Researcher: An arginine in the middle of a strongly basic helix meets both chains of this antibody Fv. The target is a plasmid stabilization protein from Coriobacteriales.

Target: MERHEVVLAPSVIAAMASITSKDDARRVRRRLEALAFAPHMGMVYDPAYDSARPPHEVLVTFAGHFGIYYTFDEEADEVHVEYLEDSRRDPMGKFQR

Starting Fv: VH: QVQLVQSGAEVKKPGASVKVSCKASGYTFTSADAHWVRQAPGQGLEWMGRINLNTSNTKYAPRLQDRVTMTRDTSTSTVYMELSSLRSEDTAVYYCARDAILQGTMDYWGQGTTVTVSS VL: DVVMTQSPLSLPVTLGQPASISCKSSQSLQDSDGFSYVNWFQQRPGQSPRRLIYEVSKRSSGVPDRFSGSGSGTDFTLKISRVEAEDVGVYYCMQDAKDPYTFGQGTRLEIK

Folding the sequences together gives this model.
């Protein structure tokens, strides 16, 4: 099974370090590991509100109530994780870099 | 290239305090937790607690929570453990260890700091 | 607190032979998703501990494949398929499923 490089944005690293629940942090870690082997597992993110739309198209997959928002760079063969957001959070506050 | 370099050996009297430092390099300091683990001479390992290096949130072992304080300085990438009201049974080697989110707990350890408590 | 009980406490092994170390917890170490969090550390004489295994069965980077971990619930095992001279030291299991984190009492591996 081919493992792809997973690149985390600095904001994602900070968000992961701020997760207070060990169970949630472990779910996020497991999903990131799965993403390294299955970069197309996510769905195209299509928010209900334009104000919740990220600046470009991303894929999303969920680890519990946390959304992992990423792109797959086909030329570099890399997964780029751009956002990590609590899915219970108000859409107006998501995707702040 | 991940390195955890600890401060030097300490000799203390009962009732004093000790503060051990652990300087990290080779990774993004705030992306991890740090743990402290001690080992009395000829004995096993005892977990003392952890600190989240991004938020400063701590969790201490209940046996030590009244006497242990963990802090960090992000500008120097250094973690500190302070143990107060020292007793002879606190004589041990004190280790810091990294807990990186993607690599599981305690994947890298410092070299250890010997603390001797004697009258 | 979770008590981690290792057996044996002393393990003399002939070079090239397999070794097995048991670690039993006083309560289940499964999280709400059914995963367990048990680690194995090696401490060579005069050295800091080195992590061999995390999350029951995952080998740390640079750890030879002769080391393997297994188990679930309360029963966990570290196996060395062929013991080498460099494997001398004390082996500890540790659980990080529940606070406080707790270690087993250690197993001293010697070449006989």
């Amino acid at each position: 099974m081919e493992r792809h490089e997973v690149v985390l944005a600095p904001s994602v690293i900070a968000a992961m370090a701020s997760i207070t629940s060990k169970d949630d942090a472990r779910r996020v870690r497991r999903r990131l590991e799965a993403l390294a082997f299955a970069p197309h597992m996510g769905m195209v993110y299509d928010p209900a509100y334009d104000s919740a739309r990220p600046p470009h198209e991303v894929l999303v997959t969920f680890a519990g109530h946390f959304g992992i928002y990423y792109t797959f760079d086909e030329e570099a063969d890399e997964v780029h994780v751009e956002y990590l957001e609590d899915s219970r959070r108000d859409p107006m506050g998501k995707f702040q870099r | 290239q991940v390195q955890l370099v600890q401060s030097g050996a300490e000799v203390k009297k009962p009732g004093a305090s000790v503060k051990v430092s652990c300087k990290a390099s080779g990774y993004t300091f705030t992306s991890a937790d740090a743990h402290w683990v001690r080992q009395a001479p000829g004995q096993g390992l005892e977990w003392m607690g952890r600190i989240n290096l991004n938020t400063s949130n701590t969790k201490y072992a209940p046996r030590l929570q009244d006497r242990v304080t963990m802090t960090r300085d992000t500008s120097t990438s250094t973690v500190y453990m302070e143990l107060s009201s020292l007793r002879s049974e606190d004589t041990a080697v004190y280790y810091c260890a990294r807990d990186a989110i993607l690599q599981g707990t305690m994947d890298y350890w410092g070299q250890g700091t010997t603390v001797t408590v004697s009258s | 607190d979770v008590v981690m009980t290792q057996s044996p406490l002393s393990l003399p092994v002939t070079l090239g032979q397999p070794a097995s170390i048991s670690c039993k917890s006083s309560q289940s170490l499964q999280d709400s998703d059914g995963f367990s969090y048990v680690n194995w550390f090696q401490q060579r004489p005069g050295q800091s501990p080195r992590r061999l295994i995390y999350e029951v069965s995952k080998r740390s980077s640079g750890v030879p494949d002769r080391f393997s971990g297994s188990g679930s619930g309360t029963d966990f095992t570290l196996k060395i398929s062929r013991v080498e001279a460099e494997d001398v030291g004390v082996y500890y299991c540790m659980q990080d499923a529940k606070d406080p984190y707790t270690f087993g009492q250690g197993t001293r591996l010697e070449i006989k």

Modeller: The structures and binding effects are all predictions, and experiments might disagree. H: and L: mark the heavy and light chains, target residues have no prefix, and numbering is sequential along each chain.

Researcher: The first mutant combines N to F at position H:52, L to F at position H:102 and A to F at position L:97. H:N52 hydrogen-bonds to the A17 backbone, H:L102 rests against L8 and L32, and L:A97 grazes K22 and R26.

Modeller: It is predicted to destabilize the complex. H:F102 adds V6 and L:F97 makes a backbone hydrogen bond with R26, but H:F52 finds no lasting partner. Hydrogen bonds from H:N54 to S18 and H:I101 to R29 disappear, as does the L:D96 salt bridge to R26. The bulky rings may displace their neighbours, though no single change can be blamed.

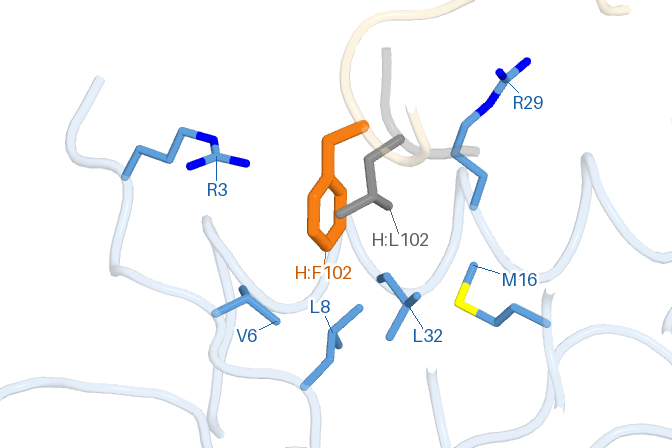
L to F at position H:102 near V6, L8 and L32, with the old side chain gray, the new one orange and the target blue. Throughout, dashed lines are the polar contacts of just the one model drawn; a bond that most other predictions lack is treated as absent in the text.

Researcher: What about D to K at position H:107, where the aspartate has no lasting target contact?

Modeller: That gives a predicted gain and becomes the template, the design that further changes build on. The lysine has no regular partner either, and H:I101 loses its backbone bond to R29, so the contacts don't explain the gain.

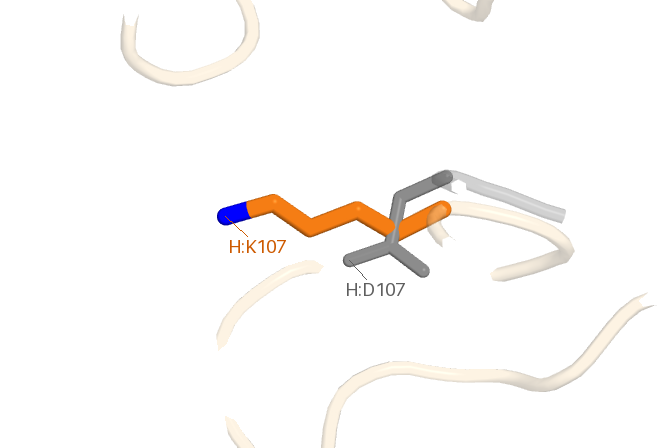
D to K at position H:107, with no target residue close enough to draw.

Researcher: Take S to N at position H:31, S to E at position L:32 and Y to H at position L:37 together. H:S31 brushes I13 and A17, L:S32 brushes D23 and R27, and L:Y37 lies against R26 and hydrogen-bonds to R30.

Modeller: This mutant is inferior to the template by the score. H:N31 only grazes I13, and L:H37 keeps R26 but loses the R30 bond. L:E32 forms a salt bridge with R27 while pressing against acidic D23. Repulsion there may contribute, but the changes aren't separated.

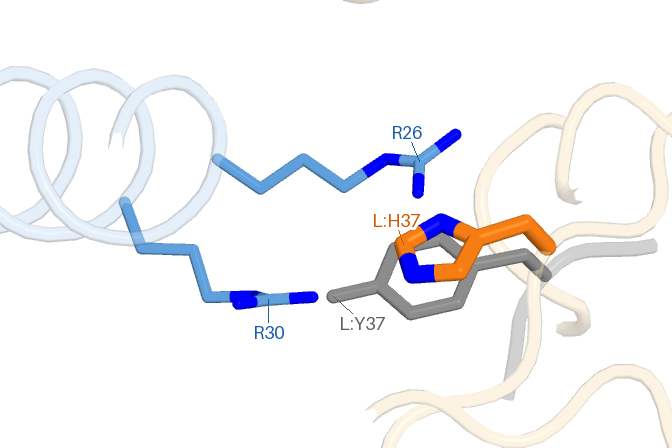
Y to H at position L:37, beside R26 and R30.

Researcher: And G to Y at position H:104? The glycine just reaches R29.

Modeller: Predicted binding is about level, so the template stays. The tyrosine lies against R29 and hydrogen-bonds to the R30 backbone, but salt bridges from L:D33 to R30 and L:E55 to R29 vanish, perhaps cancelling the benefit.

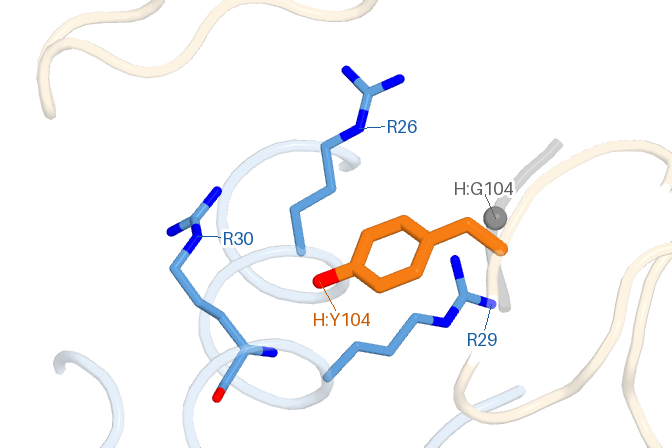
G to Y at position H:104, with R26, R29 and R30.

Researcher: H:R50 sits near K22, another positive charge. What does R to K at position H:50 do?

Modeller: It ties by the score and isn't kept. H:A32 now meets A17, but lysine leaves the same charge near K22, so any repulsion presumably persists.

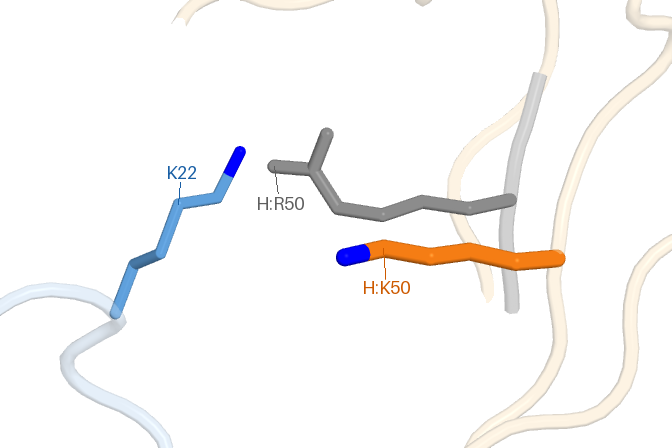
R to K at position H:50, near K22.

Researcher: How about N to V at position H:52, where asparagine bonds to the A17 backbone?

Modeller: Predicted stability hardly moves, and asparagine stays. Valine only skims A17 and H:N54 loses its S18 bond, while H:I101 gains I13 and H:L102 gains V6. Nonpolar packing may compensate for the lost hydrogen bonds.

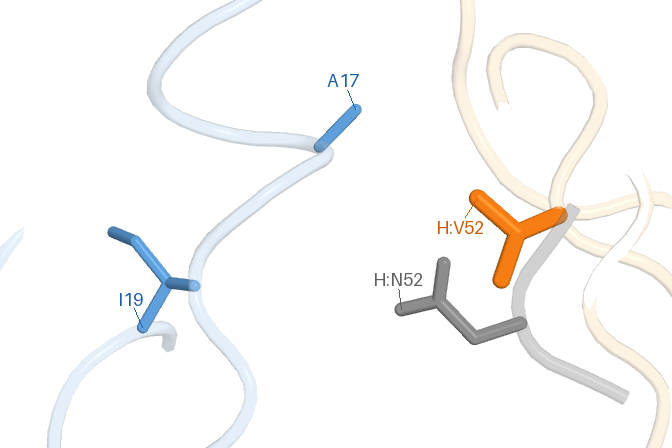
N to V at position H:52, with A17 and I19.

Researcher: L:Y101 lightly touches K22. What follows from Y to F at position L:101?

Modeller: Neither a predicted gain nor a loss, so the template stands. Phenylalanine grazes K22 too, suggesting the hydroxyl adds little in this template. Elsewhere, L:K58 loses both its E33 salt bridge and its proximity to like-charged R29.

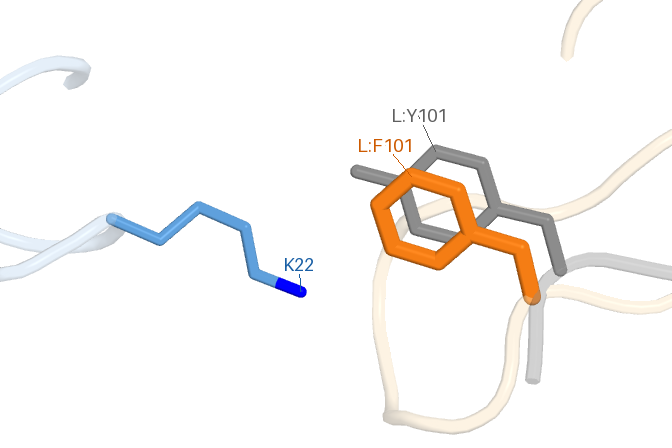
Y to F at position L:101, near K22.

Researcher: And S to V at position H:31, on the fringe of I13 and A17?

Modeller: It is equivalent by the score and is set aside. Valine merely brushes A17, probably burying too little surface to matter.

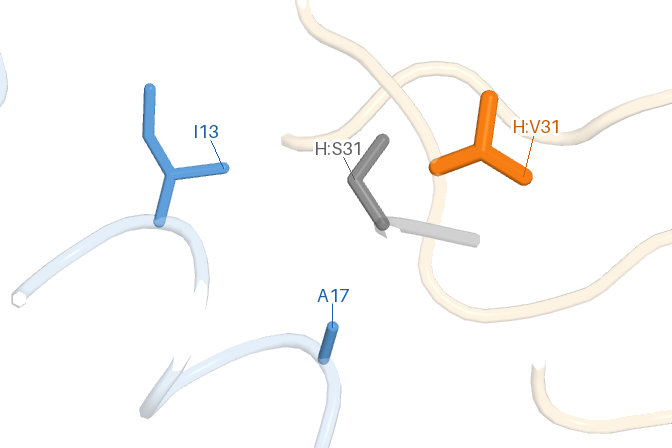
S to V at position H:31, with I13 and A17.

Researcher: L:K58 pairs with E33 but lies near R29. What about K to R at position L:58?

Modeller: Predicted binding is much the same, and lysine stays. Arginine has only a faint contact with E33 but is no longer close to R29, so lost attraction and relieved repulsion may balance.

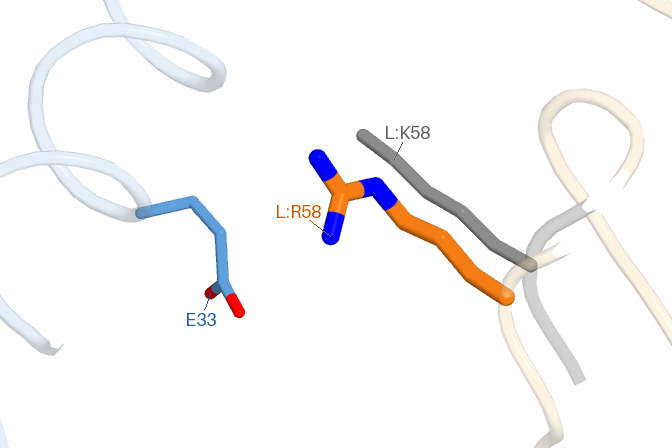
K to R at position L:58, near E33.

Researcher: Consider A to E at position L:97, where alanine skims K22 and R26.

Modeller: The prediction is neutral, and the change is dropped. Glutamate forms a salt bridge with R26, but those from L:D31 to R30 and L:E55 to R29 break. It seems to trade charge pairs without a net benefit.

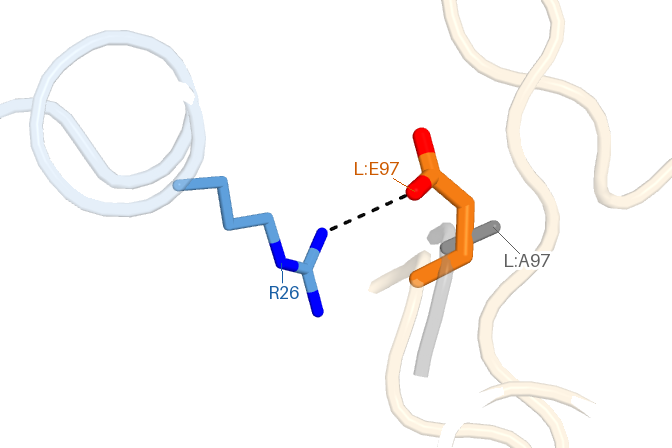
A to E at position L:97, beside R26.

Researcher: H:N57 has only a glancing contact with T20. How does N to L at position H:57 fare?

Modeller: It scores about like the template, which remains. Leucine also just reaches T20, so this position appears peripheral.

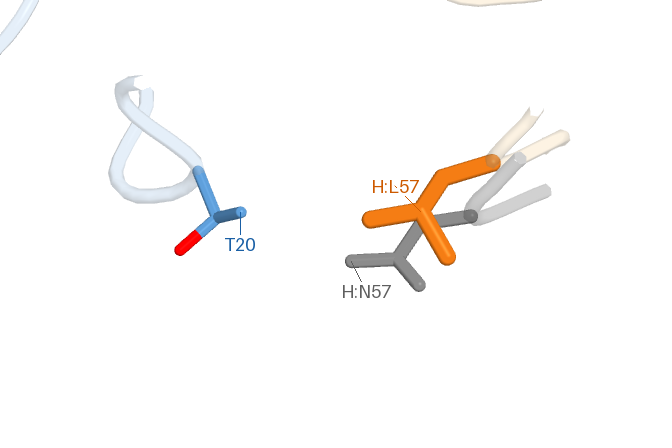
N to L at position H:57, near T20.

Researcher: Back at the alanine bordering K22 and R26, what about A to D at position L:97?

Modeller: Modelled stability is essentially unchanged, so alanine stays. Aspartate only grazes those same residues, perhaps being too short for the bridge that glutamate makes.

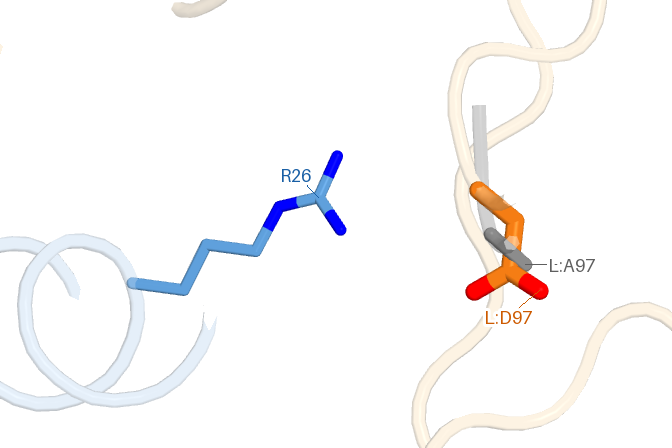
A to D at position L:97, beside R26.

Researcher: L:D33 forms salt bridges with R27 and R30. What happens with D to S at position L:33?

Modeller: Predicted binding holds about steady, and the template keeps aspartate. Serine gives up those bridges and only brushes R30. The contacts don't explain this tolerance, although exposed charge pairs often contribute little because water competes for them.

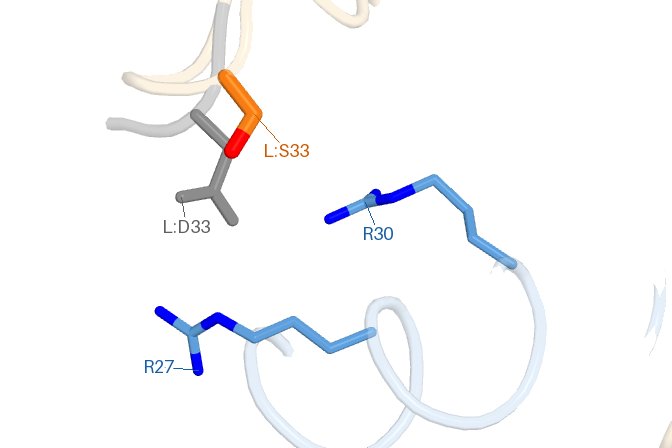
D to S at position L:33, with R27 and R30.

Researcher: And N to Y at position H:54? The asparagine rests on A17 and hydrogen-bonds to S18.

Modeller: That is predicted to boost binding, and it joins H:K107 in the template. Tyrosine gives up the S18 bond but covers A14 as well as A17, while H:I101 gains I13. The small alanines probably leave a flat, nonpolar helix face that suits a ring.

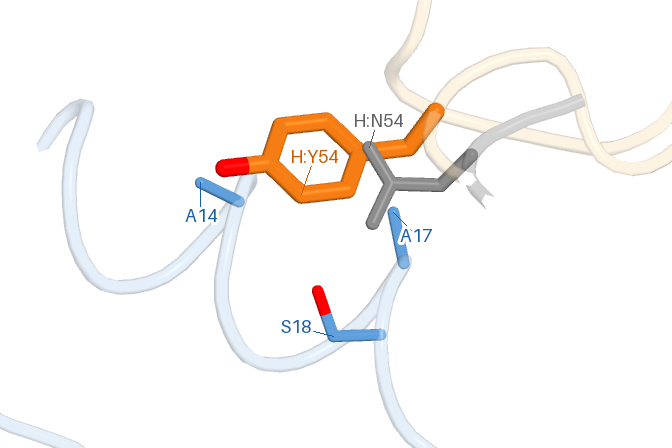
N to Y at position H:54, with A14, A17 and S18.

Researcher: Now combine Q to R at position H:103, G to I at position H:104 and Y to P at position L:37. In this template H:Q103 and H:G104 have no lasting target contacts, while L:Y37 lies against R26 and bonds to R30.

Modeller: The mutant is predicted to stabilize the complex and becomes the template. H:R103 hydrogen-bonds to the backbones of M16 and I19, nestles against M16 and A25, and bonds through its own backbone to R29. H:I104 and L:Y54 press against R29, and L:Y54 also hydrogen-bonds to E33. L:P37 keeps R26 without the R30 bond, while H:I101 leaves M16 and H:L102 leaves L32. The long arginine may anchor the loop at carbonyls exposed where a helix ends, but no change can be credited alone.

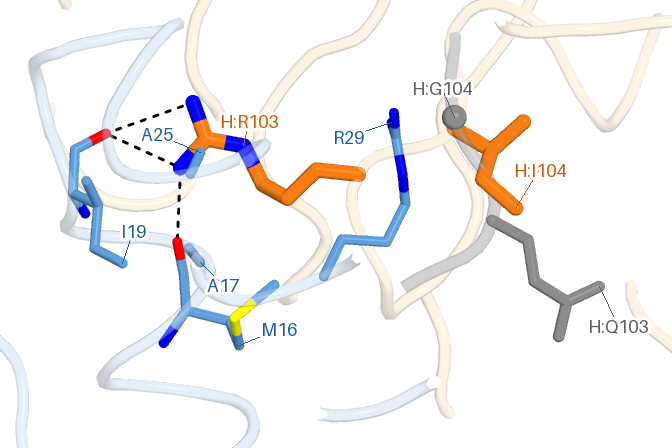
Q to R at position H:103 and G to I at position H:104 near M16, I19, A25 and R29, with the old binder laid onto the new pose.

Researcher: Which design is best overall?

Modeller: That one, carrying H:Y54, H:R103, H:I104, H:K107 and L:P37. It is far superior to the start by the score, with moderate confidence in its predicted interface.

Final Fv: VH: QVQLVQSGAEVKKPGASVKVSCKASGYTFTSADAHWVRQAPGQGLEWMGRINLYTSNTKYAPRLQDRVTMTRDTSTSTVYMELSSLRSEDTAVYYCARDAILRITMKYWGQGTTVTVSS VL: DVVMTQSPLSLPVTLGQPASISCKSSQSLQDSDGFSPVNWFQQRPGQSPRRLIYEVSKRSSGVPDRFSGSGSGTDFTLKISRVEAEDVGVYYCMQDAKDPYTFGQGTRLEIK

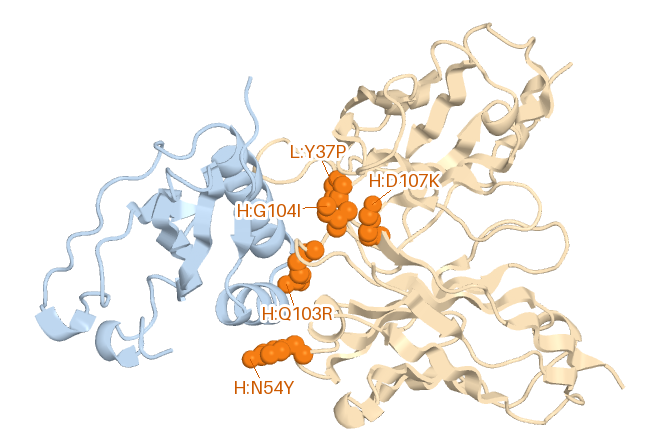
The whole final complex, with the target pale blue, the binder pale orange and side chains that differ from the start as orange spheres.

Researcher: So what does this target want from a binder?

Modeller: The predictions favor an aromatic ring at H:54 over A14 and A17 and, for unclear reasons, lysine over aspartate at H:107. As a set, they favor a long hydrogen-bond donor at H:103 reaching the M16 and I19 backbones, a branched nonpolar residue at H:104 against R29, and proline at L:37 beside R26.

Acidic L:D33, L:E55 and L:D96 meet the basic row of R26, R27, R29 and R30, though serine is tolerated at L:33 and another acid at L:97 brings no predicted gain. The single swaps at fringe positions H:31 and H:57 offer little. The combinations to avoid are phenylalanines at H:52, H:102 and L:97 together, and H:N31 with L:H37 and L:E32, which puts an acid against D23.